Researcher: The target is NADH dehydrogenase I subunit C from Haloarculaceae, possibly just one domain: MTPSQLKRKLDDELSALLAASEEHDCGRLEFVLADRGDLVEAVTTLQELGITHLITITGVDAGDEIEVLYHFLRYGEYDDGDLGEGVELTIRAIVPKADPTIETLTDVLPGATLYERELMDMLGVEVTGHPNPEKLLLADDFDGGPPLRAENLEVN

The starting minibinder has 83 residues: GLYRLMFLNRLLYLLEEAAKRGKKKTVKYLLKEIKKRAEKQSEKIRKAFKEVIKYSGDIQSKEFLKAIRKMQKVVLKEIRELQ

Backbone model:
């Protein structure tokens, strides 16, 4: 499935939830939610379409807003070689700094739990419904080096 | 291991976002952290990082962004092979 074919399919399946969508020159897709409250529904729709691999969650401090980016991979066909080319796509949720909350994906994507904890630590976004919101102490058990903070002091 | 590759990949996605936004200090920091971790990885990953460094003089160039994305693909492939 080409990036253009996937974009058309996802535009159709997600249309009521999207403010925008774009195919970038590199072949990556981006889908901007009109309402951050539709995140779980959007991701559930991706799962129903077989898009279940969450690469990572990143966040960007965009001034008055925090952009939370959910990076997914749509695998290519197995018969196309190793992993095939695959198509990367991003769900972008806009979160106001004045009310920095977003709903957990844990019920639909249990593997998101670790990335969501880091989102809370790095950007101060509350992930509502997260099973372990107080696991900051357990972050010291990870052998990953210093945690990345969205604050300029931590990233500089 | 798998966890180290996943962390490296997250740094690469953060690097791409910082580069697109022209955040030079953030890019410099992330390149330093990626270097430390990439040195402990496969030859394919180390080679891909050399390309990222090659174009790091202009962090908003198409060449720099393309090198970052290529390294992301290499790391993702190795993550999948371990899963």
């Amino acid at each position: 499935m080409t990036p253009s074919q996937l974009k058309r399919k996802l535009d159709d399946e997600l249309s009521a939830l999207l403010a925008a969508s774009e195919e970038h020159d590199c072949g990556r897709l981006e889908f901007v939610l009109a309402d951050r409250g539709d995140l779980v529904e959007a991701v559930t729709t991706l799962q129903e379409l077989g898009i279940t691999h969450l690469i990572t969650i990143t966040g960007v401090d965009a001034g008055d807003e925090i952009e939370v980016l959910y990076h997914f991979l749509r695998y290519g066909e197995y018969d196309d070689g190793d992993l095939g080319e695959g198509v990367e796509l991003t769900i972008r949720a806009i979160v106001p700094k004045a009310d920095p909350t977003i709903e957990t994906l844990t019920d639909v994507l249990p593997g998101a739990t670790l990335y969501e904890r880091e989102l809370m630590d790095m950007l101060g976004v509350e992930v509502t419904g997260h099973p372990n919101p107080e696991k900051l102490l357990l972050a010291d058990d990870f052998d990953g080096g210093p945690p990345l903070r969205a604050e300029n002091l931590e990233v500089n | 291991g798998l966890y180290r590759l996943m962390f490296l990949n997250r740094l690469l996605y953060l690097l791409e976002e910082a580069a697109k936004r022209g955040k030079k200090k953030t890019v410099k920091y992330l390149l330093k952290e990626i270097k430390k971790r990439a040195e402990k990885q496969s030859e394919k990953i180390r080679k891909a990082f050399k390309e990222v460094i090659k174009y790091s003089g202009d962090i908003q160039s198409k060449e720099f962004l393309k090198a970052i994305r290529k390294m992301q693909k290499v790391v993702l492939k190795e993550i999948r092979e371990l899963q």

How does it sit?

Modeller: Every structure and outcome here is computed, with effects judged at the predicted interface rather than measured. Along binder helix 1, R10, E16 and R21 form salt bridges with target E118, R28 and E67 respectively, while Y13 and L14 rest against the target's strands. Helices 2 and 4 add flanking contacts.

Researcher: Comparing each mutant with the best design so far, what does R to V at binder position 21 do?

Modeller: It is predicted to diminish binding, and the mutant cannot be placed reliably. Arginine lay against target V60 and paired with E67, so losing its reach and charge may be responsible.

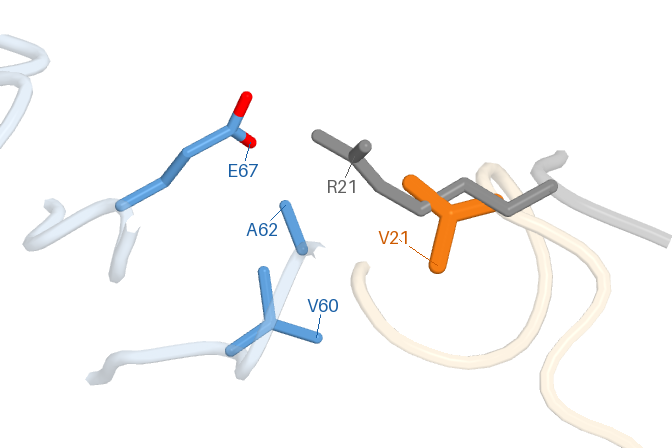
R to V at position 21 near target V60, A62 and E67, with the old side chain gray, the new orange and target residues blue. Each close-up shows one of several predicted models, with close polar atoms joined by dashes; only those that persist from model to model count as bonds in the text.

Researcher: S to N at position 61?

Modeller: Predicted binding is essentially unchanged. Neither residue holds a target contact from this loop, and serine stays.

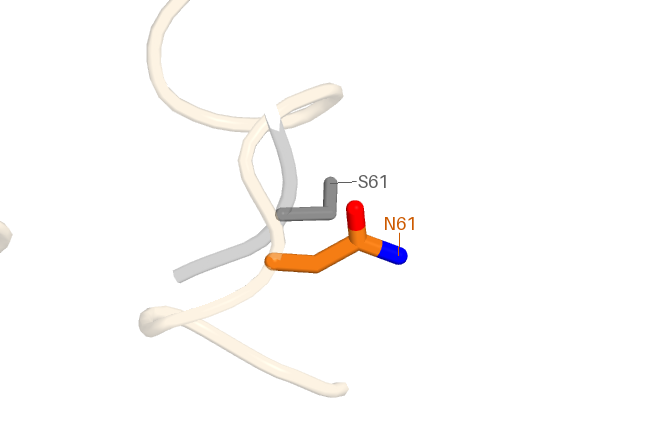
S to N at position 61, with no target residue close enough to draw.

Researcher: Y to V at position 13, with K to W at position 77?

Modeller: This mutant is predicted to bind worse, with no dependable placement. Tyrosine touched target I55, T56 and H71 and hydrogen-bonded to E88, while lysine paired with target D82. Either loss could matter.

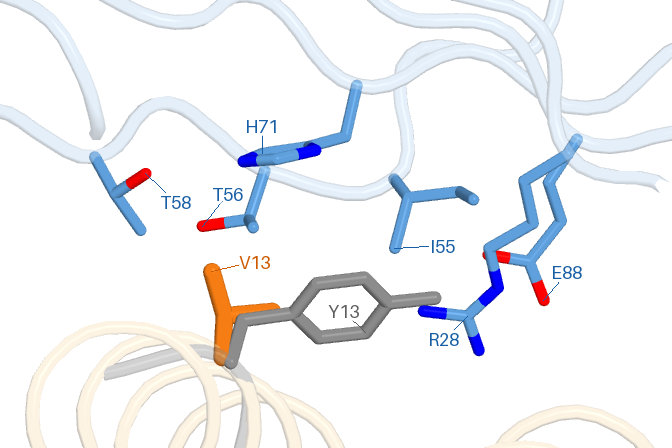
Y to V at position 13, overlaid on the earlier pose, near target I55, T56, H71 and E88.

Researcher: Y to H at position 3, with R to Y at position 69?

Modeller: Binding is predicted to stay level, so neither is kept. Position 3 leaves target L114 and grazes D141. Position 69 still meets target C26 and R28, now without facing a like charge.

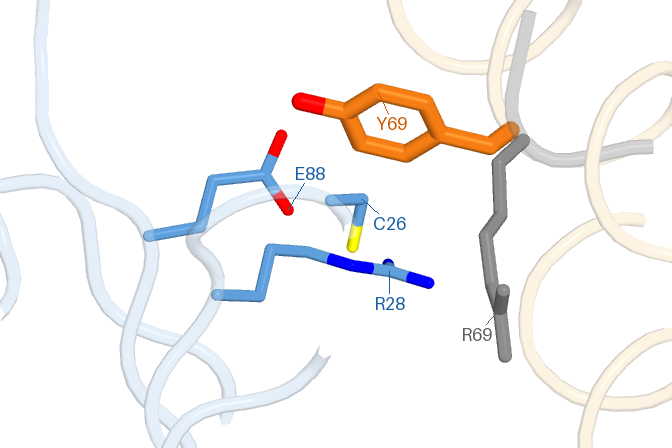
R to Y at position 69, near target C26, R28 and E88.

Researcher: L to Y at position 14, with K to E at position 35?

Modeller: Together they are predicted to boost binding, and both carry forward. Tyrosine keeps leucine's contacts with target T58 and L148 and also reaches G59 and M122. Position 35 has no lasting contact either way, so fuller packing by the ring is the likelier explanation.

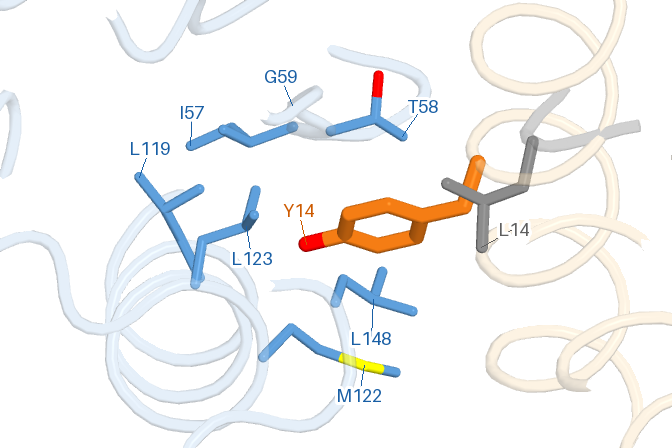
L to Y at position 14, near target T58, G59, M122 and L148.

Researcher: E to K at position 16, with K to Y at position 23?

Modeller: The pair is predicted to diminish binding sharply, leaving the pose uncertain. Glutamate paired with target R28, which lysine might repel, and binder K23 hydrogen-bonded to the backbone of target D61. Their effects cannot be separated.

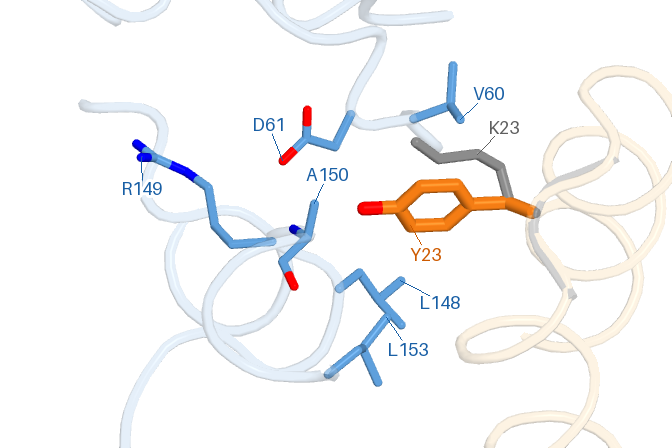
K to Y at position 23, overlaid on the earlier pose, near target V60, D61 and L148.

Researcher: R to K at position 21, with L to S at position 76?

Modeller: This mutant is predicted to bind far better and becomes the best design so far. Lysine, like arginine, touches target V60 and pairs with E67 near the positive R92. Serine gives up faint contacts with target I55 and E88, and binder E17 shifts from target V60 to H71. These small differences don't explain so large a gain.

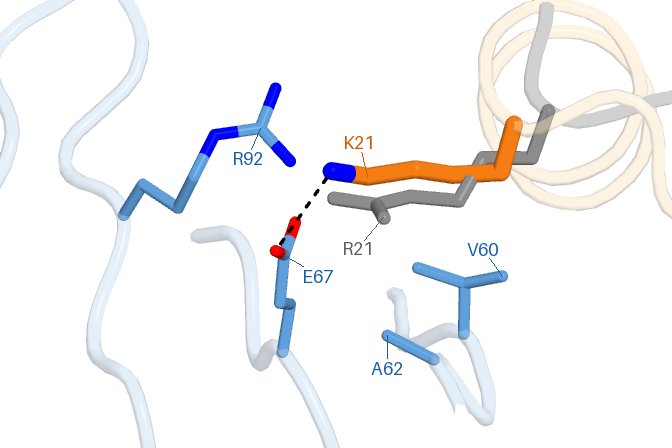
R to K at position 21, near target V60, E67 and R92.

Researcher: F to Y at position 7, with R to Y at position 10?

Modeller: Much worse binding is predicted, and the pose shifts. Position 7 trades target E118 for F142. At position 10, tyrosine lies against target I57, T58, E118 and M122 but cannot keep the E118 salt bridge.

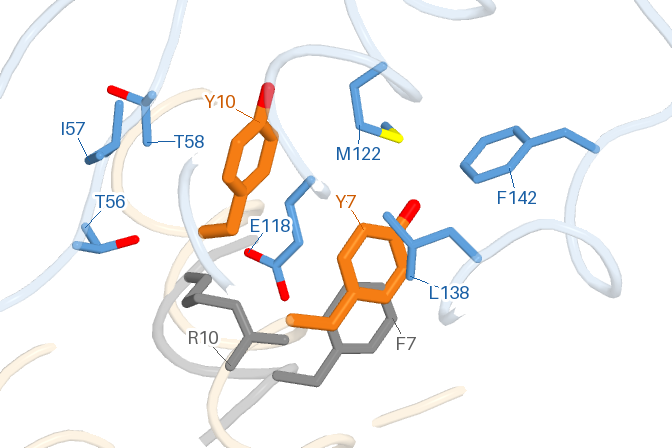
R to Y at position 10 and F to Y at position 7, near target E118, M122 and F142.

Researcher: R to Y at position 10, now with R to Q at position 69?

Modeller: This too is predicted to bind far worse. Glutamine keeps contact with target C26 and R28. Tyrosine again replaces the salt bridge and reaches target M122, which binder Y14 loses. Both mutants suggest that a ring fits poorly at position 10, though neither isolates it.

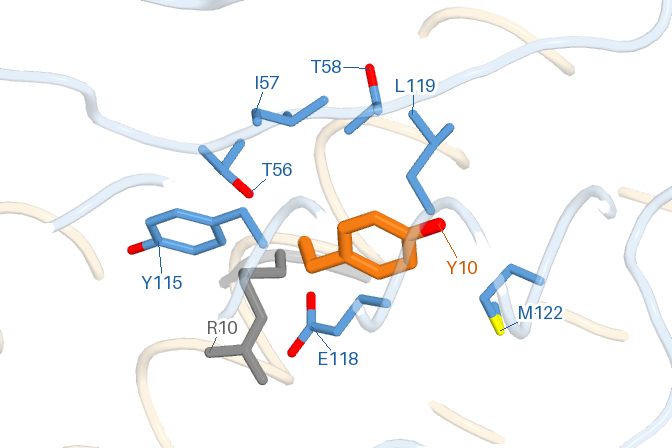
R to Y at position 10, near target T58, E118 and M122.

Researcher: Y to I at position 14, with K to E at position 23?

Modeller: These are predicted to diminish binding greatly. Isoleucine holds target T58 and L148 but misses G59 and M122. Position 23 leaves target A62 and brushes V60 and the acidic D61. Thinner packing or an unfavorable charge could contribute.

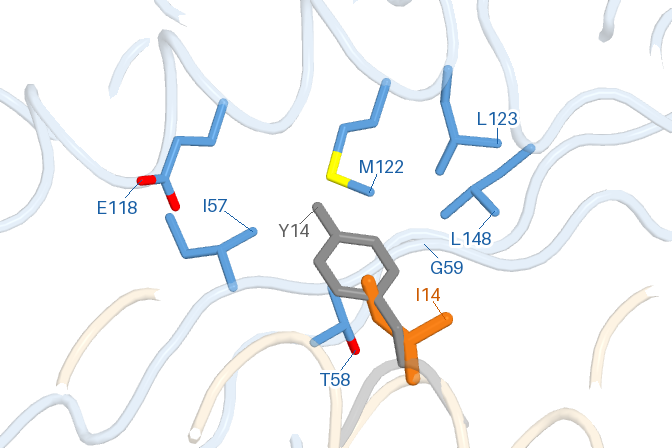
Y to I at position 14, near target T58, G59, M122 and L148.

Researcher: Y to F at position 14, with K to R at position 73?

Modeller: The mutant is predicted to bind much worse. Phenylalanine keeps tyrosine's contacts and position 73 still skims target E85, although binder F7 loses target E118. The hydroxyl may matter, but the contacts don't show why.

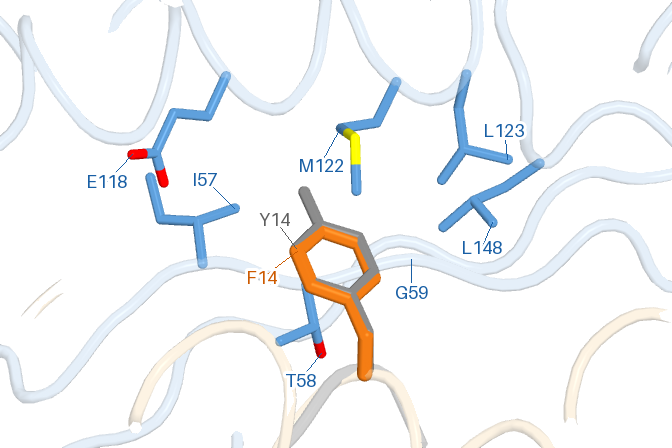
Y to F at position 14, near target T58, G59, M122 and L148.

Researcher: E to Y at position 16, with E to W at position 17?

Modeller: Far worse binding is predicted, with no trustworthy pose. The glutamates paired with target R28 and R92 respectively, and binder E17 also sat against target L69 and H71. The rings remove both charges and add bulk, either of which might unsettle the helix.

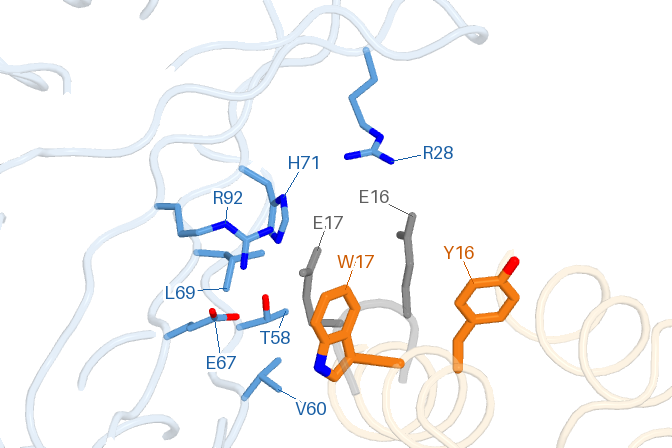
E to W at position 17 and E to Y at position 16, near target R28, L69, H71 and R92.

Researcher: E to F at position 16 alone?

Modeller: Predicted binding hardly moves, and glutamate stays. The salt bridge to target R28 gives way to a glancing contact, while binder K20 gains a bridge to target E30, perhaps compensating. Losing this charge alone therefore seems insufficient to explain the earlier position 16 mutants.

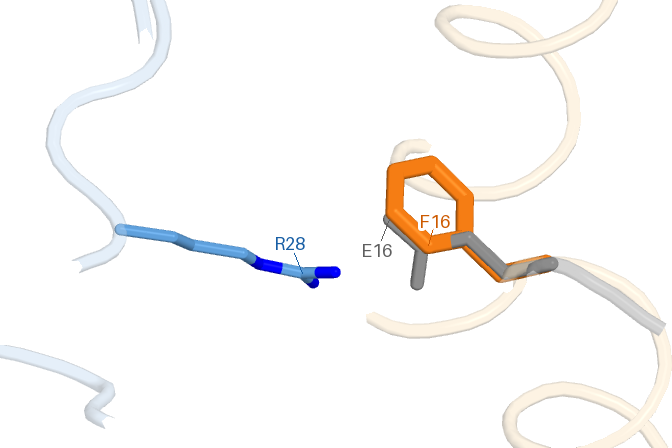
E to F at position 16, beside target R28.

Researcher: K to W at position 21, with T to V at position 26?

Modeller: They are predicted to diminish binding steeply. Position 26 touches target L153 either way. Tryptophan covers target V60, A62 and E67 but forfeits lysine's salt bridge. Together with the earlier valine at position 21, this suggests that positive charge matters there.

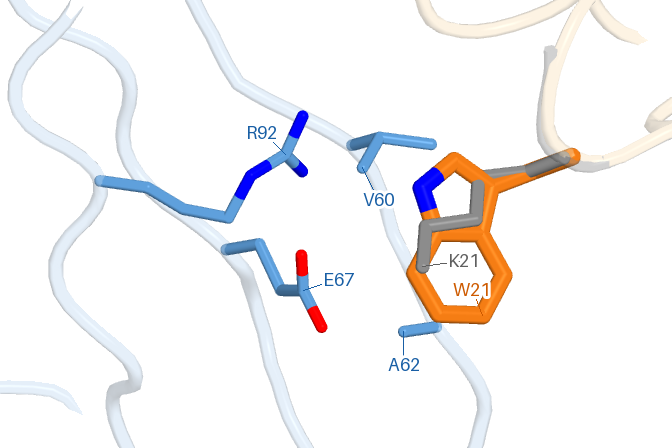
K to W at position 21, near target V60, A62 and E67.

Researcher: R to K at position 4, with Y to L at position 14?

Modeller: This combination is predicted to bind far worse. Neither residue at position 4 engages the target consistently. Leucine retains target T58, G59 and L148 but loses M122, again pointing to a preference for tyrosine.

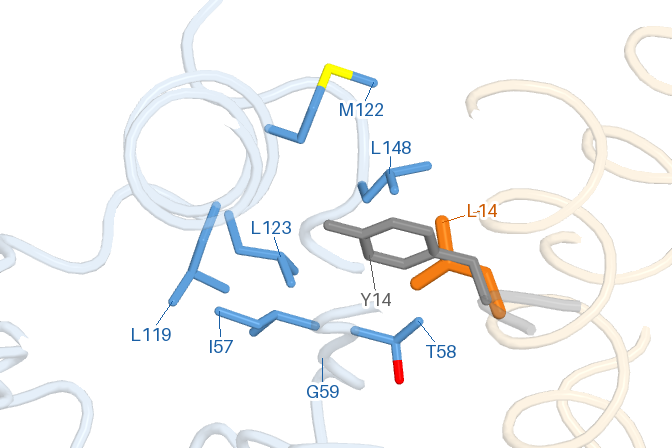
Y to L at position 14, near target T58, G59, M122 and L148.

Researcher: R to S at position 10?

Modeller: That substitution is predicted to boost binding and is kept. Arginine lay against target T56, Y115 and E118, forming a salt bridge with the last, whereas serine hydrogen-bonds to T56 and E118. Binder Y3 also gains target L114 and L136, and binder M6 gains target Y115. A small polar residue may let the helix settle better than arginine or tyrosine does.

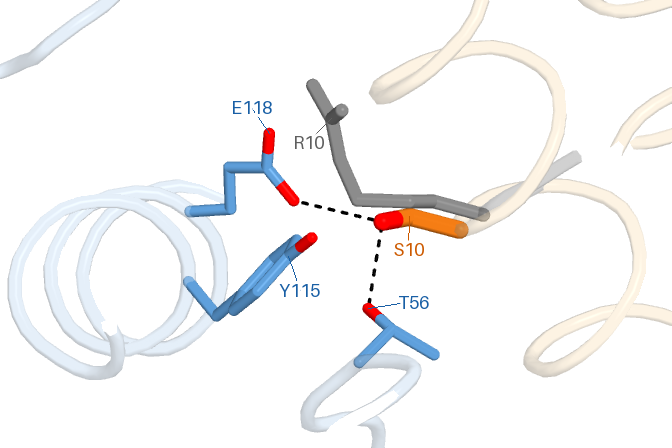
R to S at position 10, near target T56, Y115 and E118.

Researcher: N to Q at position 9?

Modeller: It is predicted to bind about equally well, so asparagine stays. The longer glutamine turns a marginal contact with target I55 into a fuller one, without evident benefit.

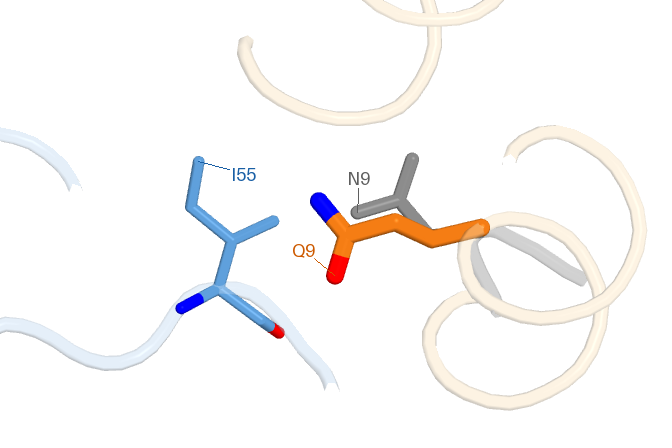
N to Q at position 9, beside target I55.

Researcher: Which design is best overall?

Modeller: It is this one: GLYRLMFLNSLLYYLEEAAKKGKKKTVKYLLKEIEKRAEKQSEKIRKAFKEVIKYSGDIQSKEFLKAIRKMQKVVSKEIRELQ

It differs from the start by carrying S10, Y14, K21, E35 and S76, and is predicted to bind far better, with a confidently modelled interface.

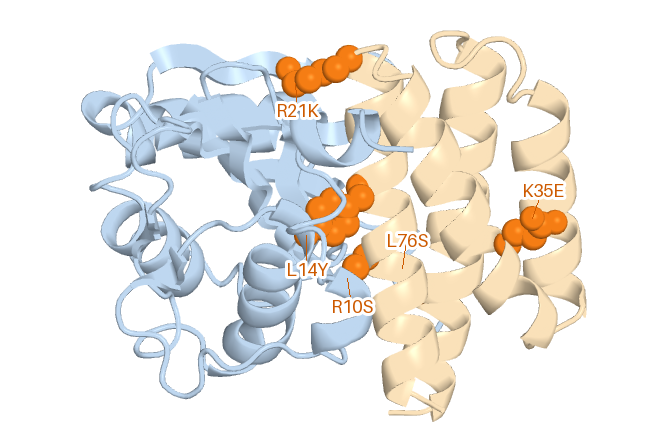
The final complex, target pale blue and binder pale orange, with side chains that differ from the start as orange spheres.

Researcher: What does this target want from a binder?

Modeller: The predictions favor an interface carried by helix 1. Position 10 suits a small hydrogen-bonding residue facing target T56 and E118. Position 14 appears to want tyrosine among target T58, G59, M122 and L148, and position 21 a positive side chain, lysine in the best design, beside target E67.

Binder Y3, M6 and F7 supply hydrophobic packing, as does Y29 on helix 2. Binder Y13, bonded to target E88, and binder E17, paired with target R92, seem worth preserving, though each changed only alongside another substitution. Positions 9 and 61 tolerate modest changes, and position 16 accepts phenylalanine.

The predictions argue against tyrosine at position 10, uncharged hydrophobic residues at 21, and leucine, isoleucine or even phenylalanine at 14, with much of that evidence coming from paired substitutions.